A histidine, the middle one of the triad that gives HIT family proteins their name, marks the site on this HIT family target. It sits on a loop among polar side chains and backbone groups, near a patch of hydrophobic residues. The binder was a 64-residue minibinder with two helices. All structures and binding effects described here were computed with a model, and none was measured.

Target sequence: MNHTADNCIFCKIIDGQILCSKVYEDEHVLAFLDISQVTKGHTLVIPKVHKQDIFALTPEIASHIFSVVPKIANAIKAEFNPVGFNLLNNNGEKAGQTVFHFHLHLIPRYGENDGFGAVWKSHQNEYTMENLQNIASTIANSVK

Starting binder: GDDDEREAEVRSYRRQGERRLRRAERILRELAESGDDDSVARMRAQELRSSGLIMLLFVEIFSQ

This is the structural model for those sequences.
Amino acid sequence: MNHTADNCIFCKIIDGQILCSKVYEDEHVLAFLDISQVTKGHTLVIPKVHKQDIFALTPEIASHIFSVVPKIANAIKAEFNPVGFNLLNNNGEKAGQTVFHFHLHLIPRYGENDGFGAVWKSHQNEYTMENLQNIASTIANSVK
Amino acid sequence: GDDDEREAEVRSYRRQGERRLRRAERILRELAESGDDDSVARMRAQELRSSGLIMLLFVEIFSQ
């Protein structure tokens, strides 16, 4: 499926066709509350330029996003005093992405039963140090 | 023209929004019944529900 700005609900929010609970906005970035509120203060930060996912992001757009993220996170911390904080970005349907406009979740944490959970299975025992060194070299050689 | 394009867009968002809500409910029901601790499926279901609701807000705004 081809995901473009024309049928993107986040683009509709950016241009004002769909209302949002705005947290922050500048020339390059819009942040607004996720209506799910997985935890109180759950916020989305998105670029105003339509980019589908992390693989489409440019260094300039990434810089705009992360120059703002700490300001927003500190505001949430000051107002709600969370005990922790998660940043989450899902890329691809199999990783849980269903809106194909890059978005970073800011999820304040309030304890074990606050509404957010991630389950990870360790496969540490399946890898020797040599395996890890080879994996790392393969990735490093492909970083441009 | 523009009214026809908007009407088609509204119908498309209504279909997509309703589908997303149904899919989210199905995933959450299956997770509850199985007892699976599948955090990726749960995250996907929550985003489907949120985006589906947003699509239906668009429908309410522009179906008048």
């Amino acid at each position: 499926m081809n995901h473009t700005a024309d049928n993107c609900i986040f683009c509709k929010i950016i241009d004002g066709q769909i209302l949002c609970s705005k947290v922050y906005e500048d020339e390059h970035v819009l942040a607004f509350l996720d209506i799910s509120q997985v935890t109180k203060g759950h916020t989305l930060v998105i670029p105003k330029v339509h980019k589908q996912d992390i693989f489409a992001l440019t260094p300039e757009i990434a810089s705009h996003i992360f120059s703002v993220v700490p300001k927003i996170a500190n505001a949430i911390k000051a107002e709600f005093n969370p005990v922790g904080f998660n940043l989450l970005n899902n890329n691809g349907e199999k990783a849980g992405q269903t809106v194909f406009h890059f978005h970073l979740h800011l999820i304040p944490r309030y304890g074990e039963n606050d509404g957010f959970g991630a389950v990870w299975k360790s496969h540490q025992n399946e890898y020797t140090m040599e395996n890890l060194q080879n994996i790392a070299s393969t990735i490093a050689n492909s970083v441009k | 023209g523009d009214d026809d394009e908007r009407e088609a867009e509204v119908r498309s968002y209504r279909r997509q929004g309703e589908r997303r809500l149904r899919r989210a409910e199905r995933i959450l029901r299956e997770l509850a019944e199985s007892g699976d601790d599948d955090s990726v499926a749960r995250m996907r279901a929550q985003e489907l529900r949120s985006s589906g609701l947003i699509m239906l807000l668009f429908v309410e705004i522009f179906s008048q």

In the starting design, the first reference, the binder's second helix made most of the contacts. Its Glu47 hydrogen-bonded to that histidine, the target's His103, and to nearby Thr98.

Asparagine in place of Met43, on the binder's second helix, lowered computed binding. Methionine had packed against the target's Leu88, whereas asparagine only grazed Leu88, Phe116 and Gly117. The shorter, polar side chain probably gave up a hydrophobic contact without gaining anything in return.

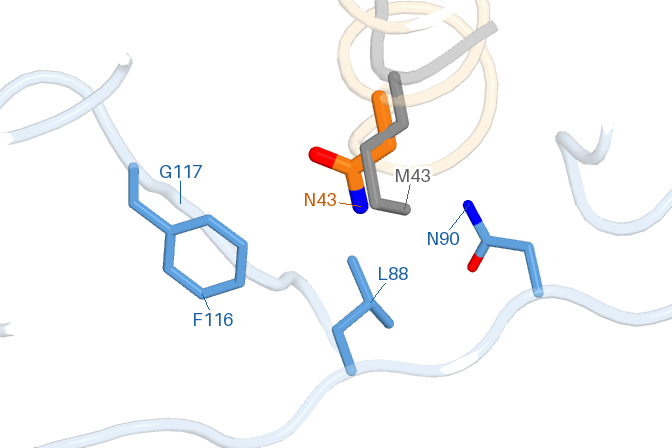
Asparagine in place of Met43 near the target's Leu88 and Asn90, with the old side chain gray, the new one orange and target residues blue. Only one of the repeated predictions is pictured each time, with dashes for its possible hydrogen bonds; the text follows the consensus of the predictions, so the two can differ.

Tyrosine in place of Ile54, further along that helix, was predicted to be neutral. Isoleucine had touched the target's Ile9 and Ile18. The ring lay against Ile13, Ile18, Phe32 and Ile35 and hydrogen-bonded to the Leu33 backbone. These richer contacts brought no evident advantage, and the reference stayed.

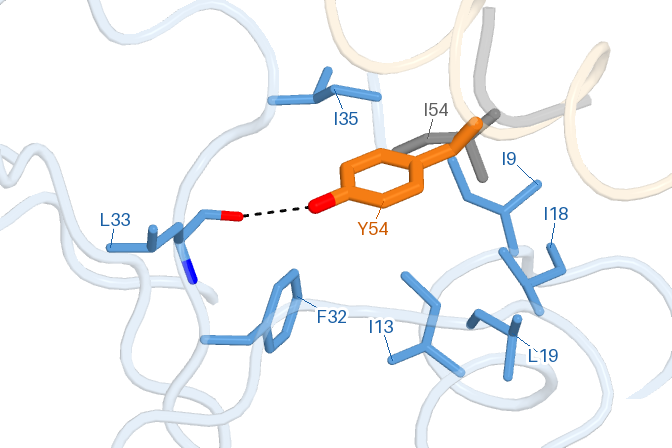
Tyrosine in place of Ile54, with the target's Ile13, Ile18, Phe32, Leu33 and Ile35.

With methionine in place of Ser50 and tyrosine again in place of Ile54, computed binding went up. Serine's hydrogen bond to the target's Asp34 gave way to packing against Phe10, Asp34 and Leu44, while the tyrosine sat as before. Since tyrosine alone had been neutral, the gain probably came from methionine filling hydrophobic space, perhaps aided by the ring one turn away. This variant became the reference.

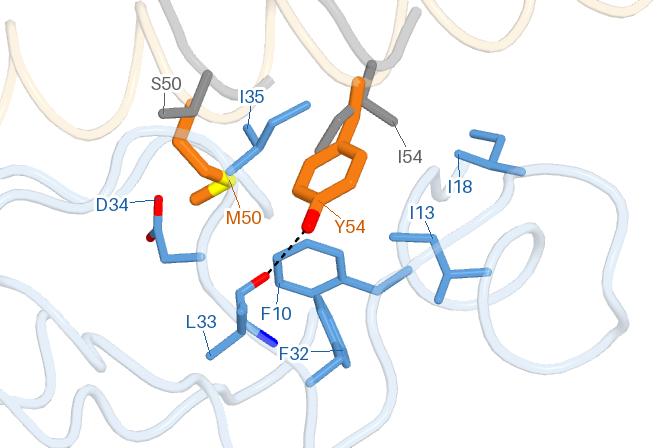
Methionine in place of Ser50 and tyrosine in place of Ile54, with the target's Phe10, Phe32, Asp34 and Ile35.

A variant with glutamate in place of Ala32, lysine in place of Arg44, aspartate in place of Glu47 and arginine in place of Met50 was much less likely to bind, by the model. Position 32 made no steady contact, and lysine kept a salt bridge to the target's Glu93. Aspartate held Thr98 and His103 but lost hydrogen bonds to Asn90 and His105. Arginine paired with Asp34 and gave up packing on Phe10 and Leu44, a plausible cost, though no replacement was isolated.

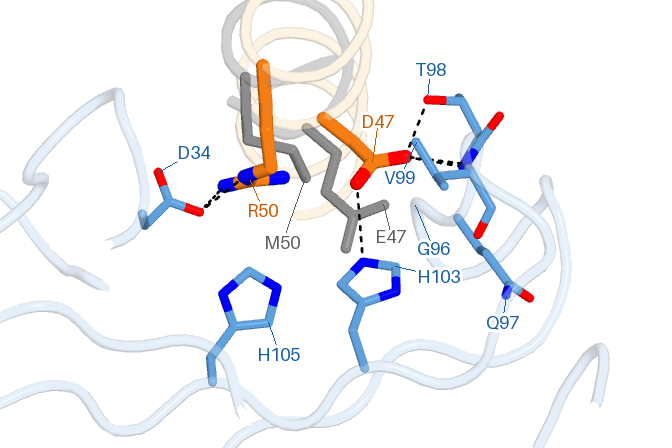
Aspartate in place of Glu47 and arginine in place of Met50, with the target's Asp34, Thr98, His103 and His105.

Histidines in place of Tyr13 and Arg20 on the first helix, with methionine in place of Ser39 and aspartate in place of Val40 on the second, were predicted to be strongly deleterious. The original residues had touched the target's Ile9 and Lys12, the Thr98 backbone, Ala118 and Val119, and Ala95, respectively. The model could not place the variant reliably, leaving the cause unresolved.

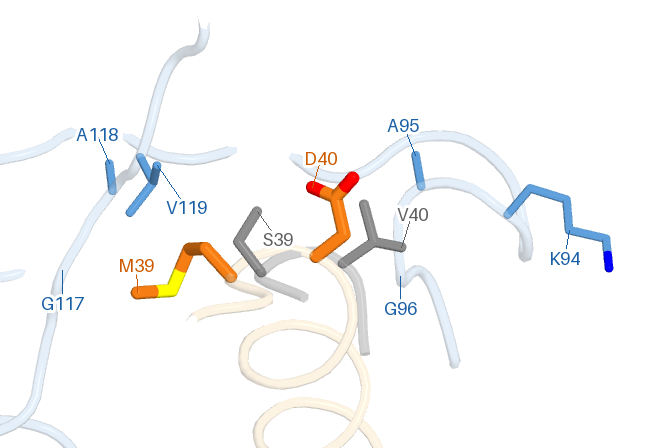
Methionine in place of Ser39 and aspartate in place of Val40, with the target's Ala95, Ala118 and Val119.

Computed binding fell sharply with valine in place of Phe58, late in the second helix. The ring had rested on the target's Lys12 and Ile18, and no trustworthy complex emerged without it. Valine is also hydrophobic, so the missing property was probably size or aromatic shape, though its weaker taste for helices may have contributed.

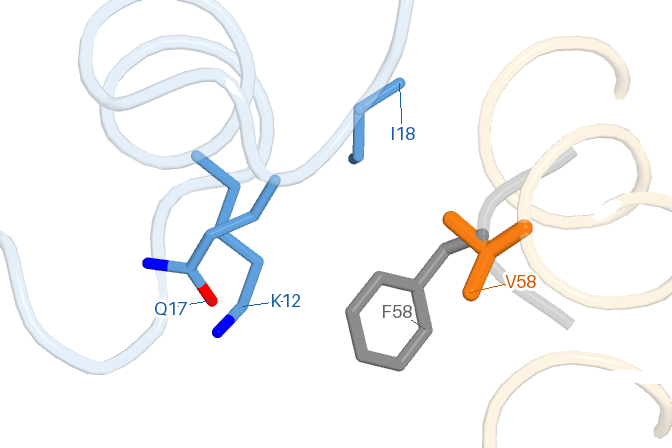
Valine in place of Phe58, with the target's Lys12, Gln17 and Ile18.

Isoleucine in place of Glu9, together with leucine in place of Gln46, was expected to hurt. On the first helix, a salt bridge to the target's Lys12 dwindled to a glancing touch. On the second, leucine failed to keep glutamine's contact with Val38. Either site may prefer a polar residue.

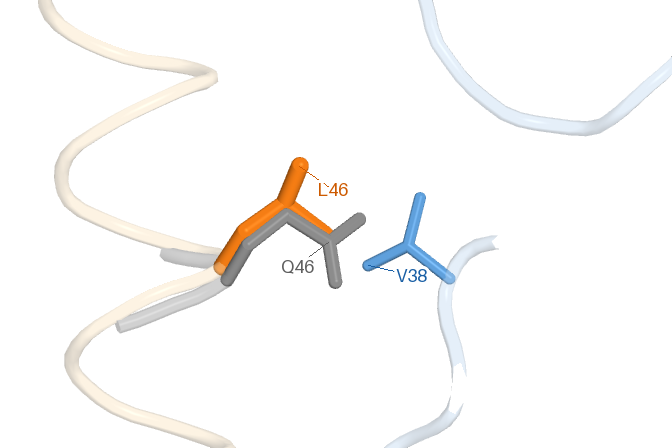
Leucine in place of Gln46, with the target's Val38.

Threonine in place of Glu47 and lysine in place of Leu57 made binding far less likely, by the model. The glutamate had hydrogen-bonded to the target's Asn90, Thr98, His103 and His105, and the leucine had packed on Ile18 and Leu19. No dependable pose remained. Removing the carboxylate or putting a charge against hydrophobic residues could each have been responsible.

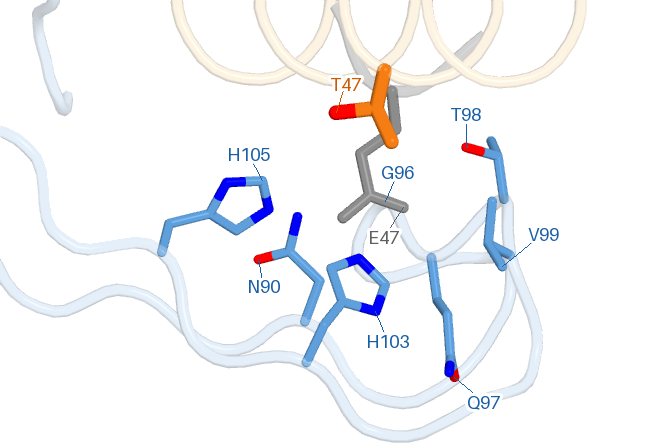
Threonine in place of Glu47, with the target's Asn90, Thr98, His103 and His105.

Lysine in place of Glu9, methionine in place of Val40, glutamine in place of Glu47 and tyrosine in place of Phe62 together drove computed binding far down. The pose was too uncertain to read. Lysine reversed the charge facing the target's Lys12, glutamine neutralized the acid at His103, and the others enlarged side chains that had touched Ala95 and Gln17. Their effects could not be separated.

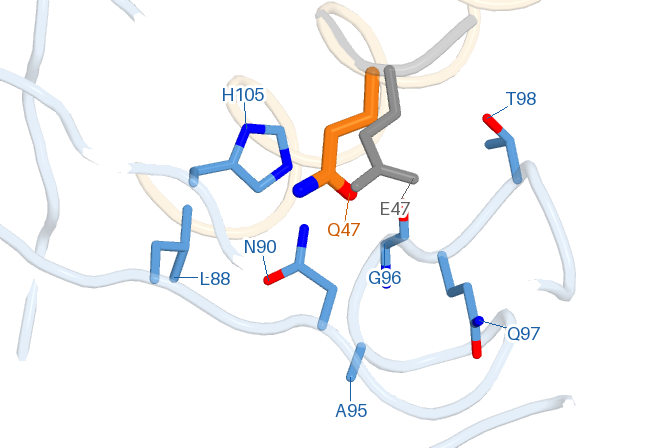
Glutamine in place of Glu47, laid onto the earlier design's pose, with the target's Asn90, Thr98 and His105.

Glutamine in place of Glu47, made alone, was predicted to be highly deleterious. Again the model found no convincing pose. Glutamine has nearly the same shape as glutamate, but is uncharged and swaps one accepting oxygen for a donor group. The target's Thr98 loop and histidines therefore seemed to need the carboxylate itself.

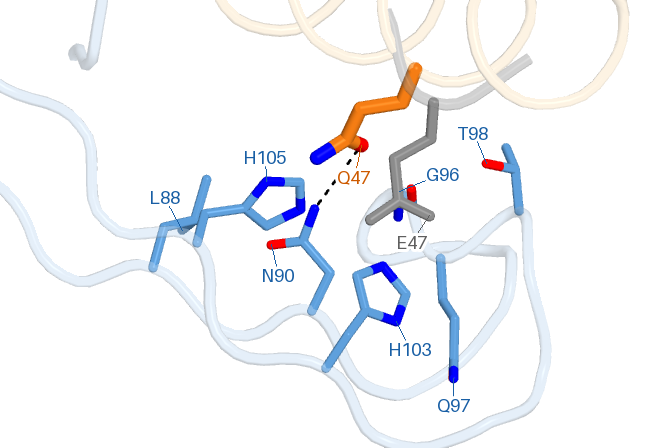
Glutamine in place of Glu47, with the target's Thr98, His103 and His105.

Arginine in place of Ile61, near the end of the second helix, was expected to help. Isoleucine had leaned on the target's Leu19, whereas arginine hydrogen-bonded to the Gly16 backbone. A long hydrogen-bond donor apparently suited this loop at the edge of the site. The binder's Leu57 also shifted from Ile18 to Ile35, and its Arg44 lost the salt bridge to Glu93. The variant became the reference.

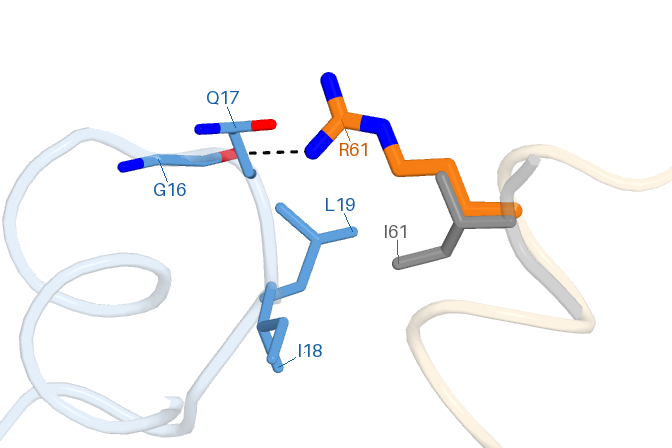
Arginine in place of Ile61, with the target's Gly16, Gln17, Ile18 and Leu19.

Computed binding dropped steeply with arginine in place of Glu47. Arginine formed a salt bridge with the target's Asp34 and a hydrogen bond with Ser36, but the side-chain bonds to Thr98, His103 and His105 were gone. The binder's Asp37 and Ser39 also lost their packing on Val119. The new ion pair seemed a poor substitute for the acid's network.

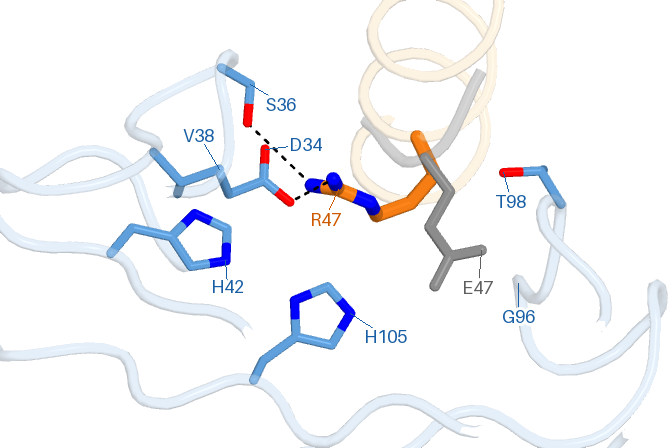
Arginine in place of Glu47, with the target's Asp34, Ser36, Thr98 and His105.

Histidine in place of Gln46 left computed binding about the same. Both polar side chains packed on the target's Val38, so little changed at the interface. The replacement was not kept.

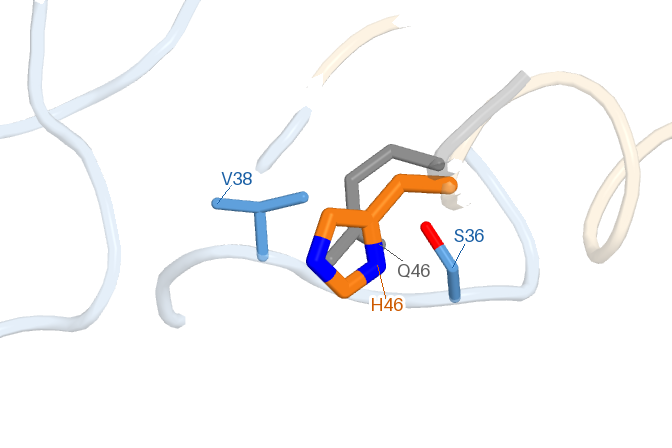
Histidine in place of Gln46, with the target's Ser36 and Val38.

Methionine in place of Arg44, aspartate in place of Glu47, glutamate in place of Arg49 and histidine in place of Phe62 were together predicted to be beneficial. Methionine packed on the target's Glu93, where arginine had lain on Gly96 and Thr98. Aspartate lost His105 but hydrogen-bonded to Thr98, His103 and the backbone of Thr98 and Val99. Position 49 still only brushed Ser36, and position 62 loosened its contact with Gln17. The binder's Gln46 gained hydrogen bonds to Asp34 and Ser36, and its Arg20 one to Thr98.

No single replacement could be credited, but the shorter acid was evidently acceptable here, suggesting that it had not alone caused the earlier drop with Arg50. All four were carried into the new reference.

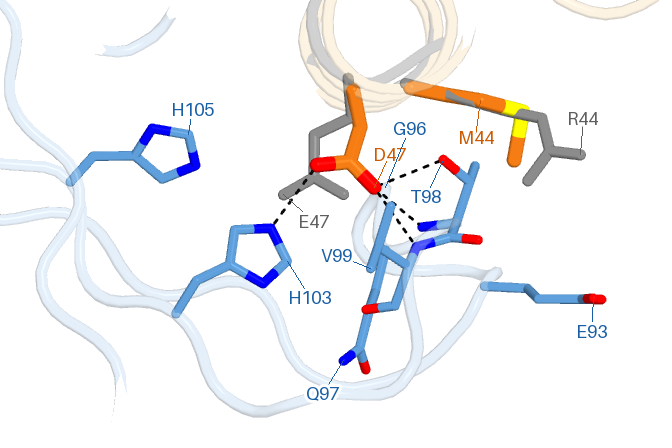
Methionine in place of Arg44 and aspartate in place of Glu47, with the target's Glu93, Thr98, Val99 and His103.

Tyrosine in place of Val40, early in the second helix, made the design less likely to bind, by the model. The ring kept valine's contact with the target's Ala95 and added Lys94, while the binder's distant Phe58 lost contact with Gln17. Extra bulk may have nudged the helix, but the contacts gave no clear explanation.

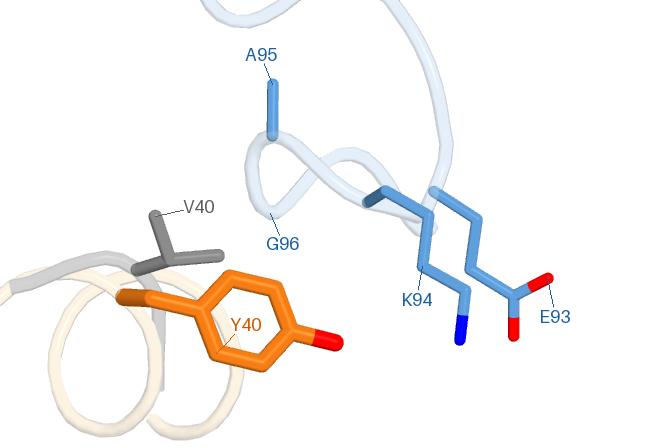
Tyrosine in place of Val40, with the target's Lys94 and Ala95.

Asparagine in place of Met43, combined with histidine in place of Gln46, was predicted to make little difference. Asparagine again gave up the target's Leu88, but this time hydrogen-bonded to Asn90 and the Ala95 backbone, which may have offset the loss. Histidine kept Asp34 and Val38 and lost the bond to Ser36. The reference stood.

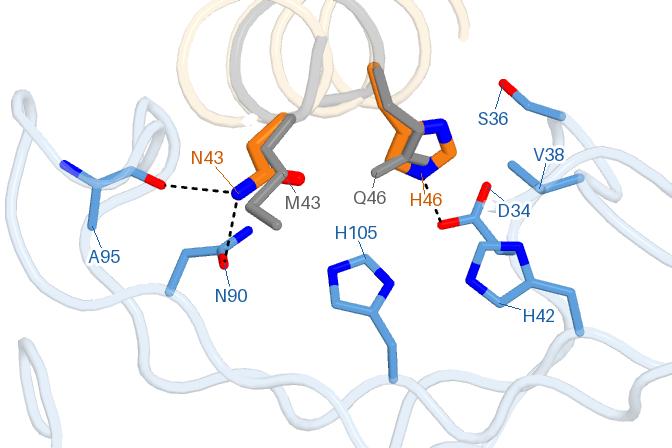
Asparagine in place of Met43 and histidine in place of Gln46, with the target's Asp34, Val38, Asn90 and Ala95.

Computed binding held roughly level with threonine in place of Ser39 and asparagine in place of Met43. Threonine, also bearing a hydroxyl, preserved the hydrogen bond to the target's Val119 backbone. Asparagine once more traded Leu88 for Asn90, suggesting that it was tolerated when it found a polar partner. Neither replacement was adopted.

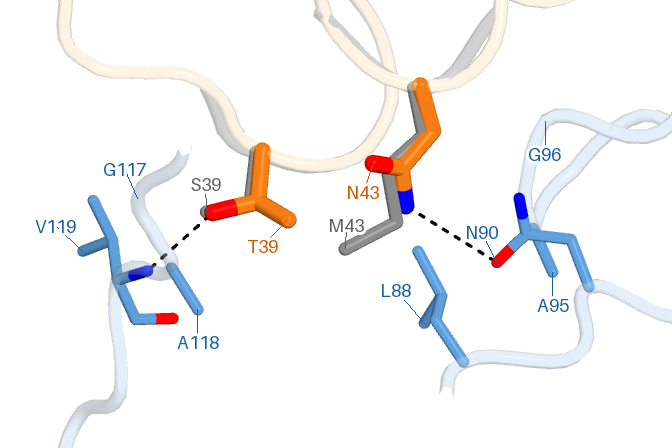
Threonine in place of Ser39 and asparagine in place of Met43, with the target's Leu88, Asn90 and Val119.

Lysine in place of Met43 with phenylalanine in place of Leu53 was expected to hurt badly. Lysine packed on the target's Leu88 and Asn90, phenylalanine kept leucine's contact with Ile35, and the binder's Ser39 lost its bond to Val119. Burying an unpaired charge or crowding from the ring could explain the drop, but neither was tested alone.

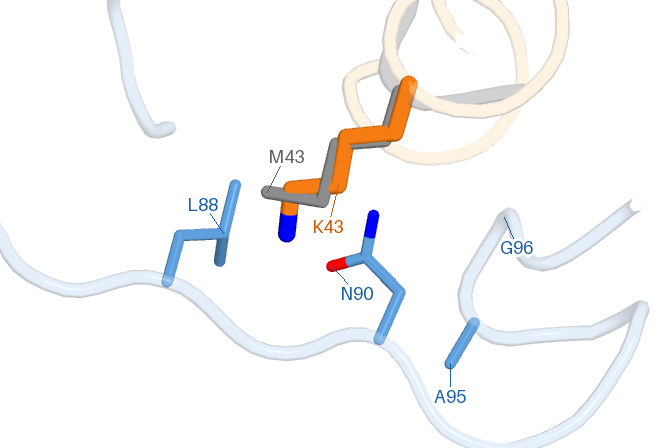
Lysine in place of Met43, with the target's Leu88 and Asn90.

The best design overall was the reference carrying Met44, Asp47, Glu49, Met50, Tyr54, Arg61 and His62. Its modelled interface was confident, and its computed binding was far above that of the start.

Final binder: GDDDEREAEVRSYRRQGERRLRRAERILRELAESGDDDSVARMMAQDLEMSGLYMLLFVERHSQ

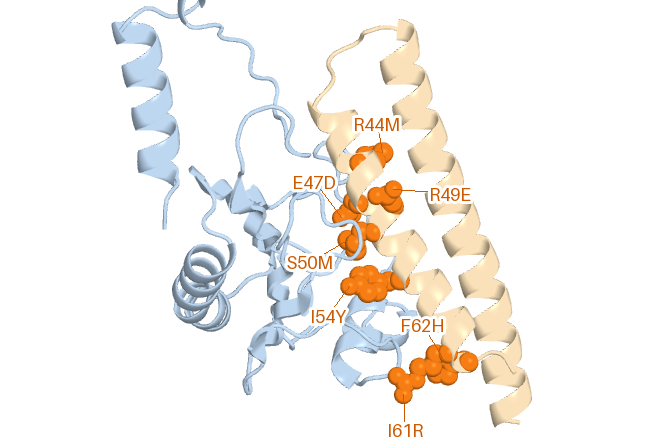
The whole final complex, with the target pale blue, the binder pale orange and side chains that differ from the start as orange spheres.

Above all, the predictions favored a carboxylate at binder position 47, either glutamate or aspartate, facing the target's Thr98 and His103. Along the same helix they favored methionine at 50 against the target's Phe10 and Leu44, accompanied by tyrosine at 54, and phenylalanine at 58 over Lys12 and Ile18. At 61 they preferred arginine reaching the Gly16 backbone. Position 43 accepted methionine on Leu88 or asparagine bonded to Asn90, position 39 a small hydroxyl side chain, and position 46 glutamine or histidine.

They disfavored neutralizing or reversing the charge at binder position 47, shrinking Phe58 and enlarging Val40 to tyrosine. Positive charges at 43, 50 or 57 and loss of the Glu9 salt bridge also looked worth avoiding, although that evidence came only from variants with several replacements.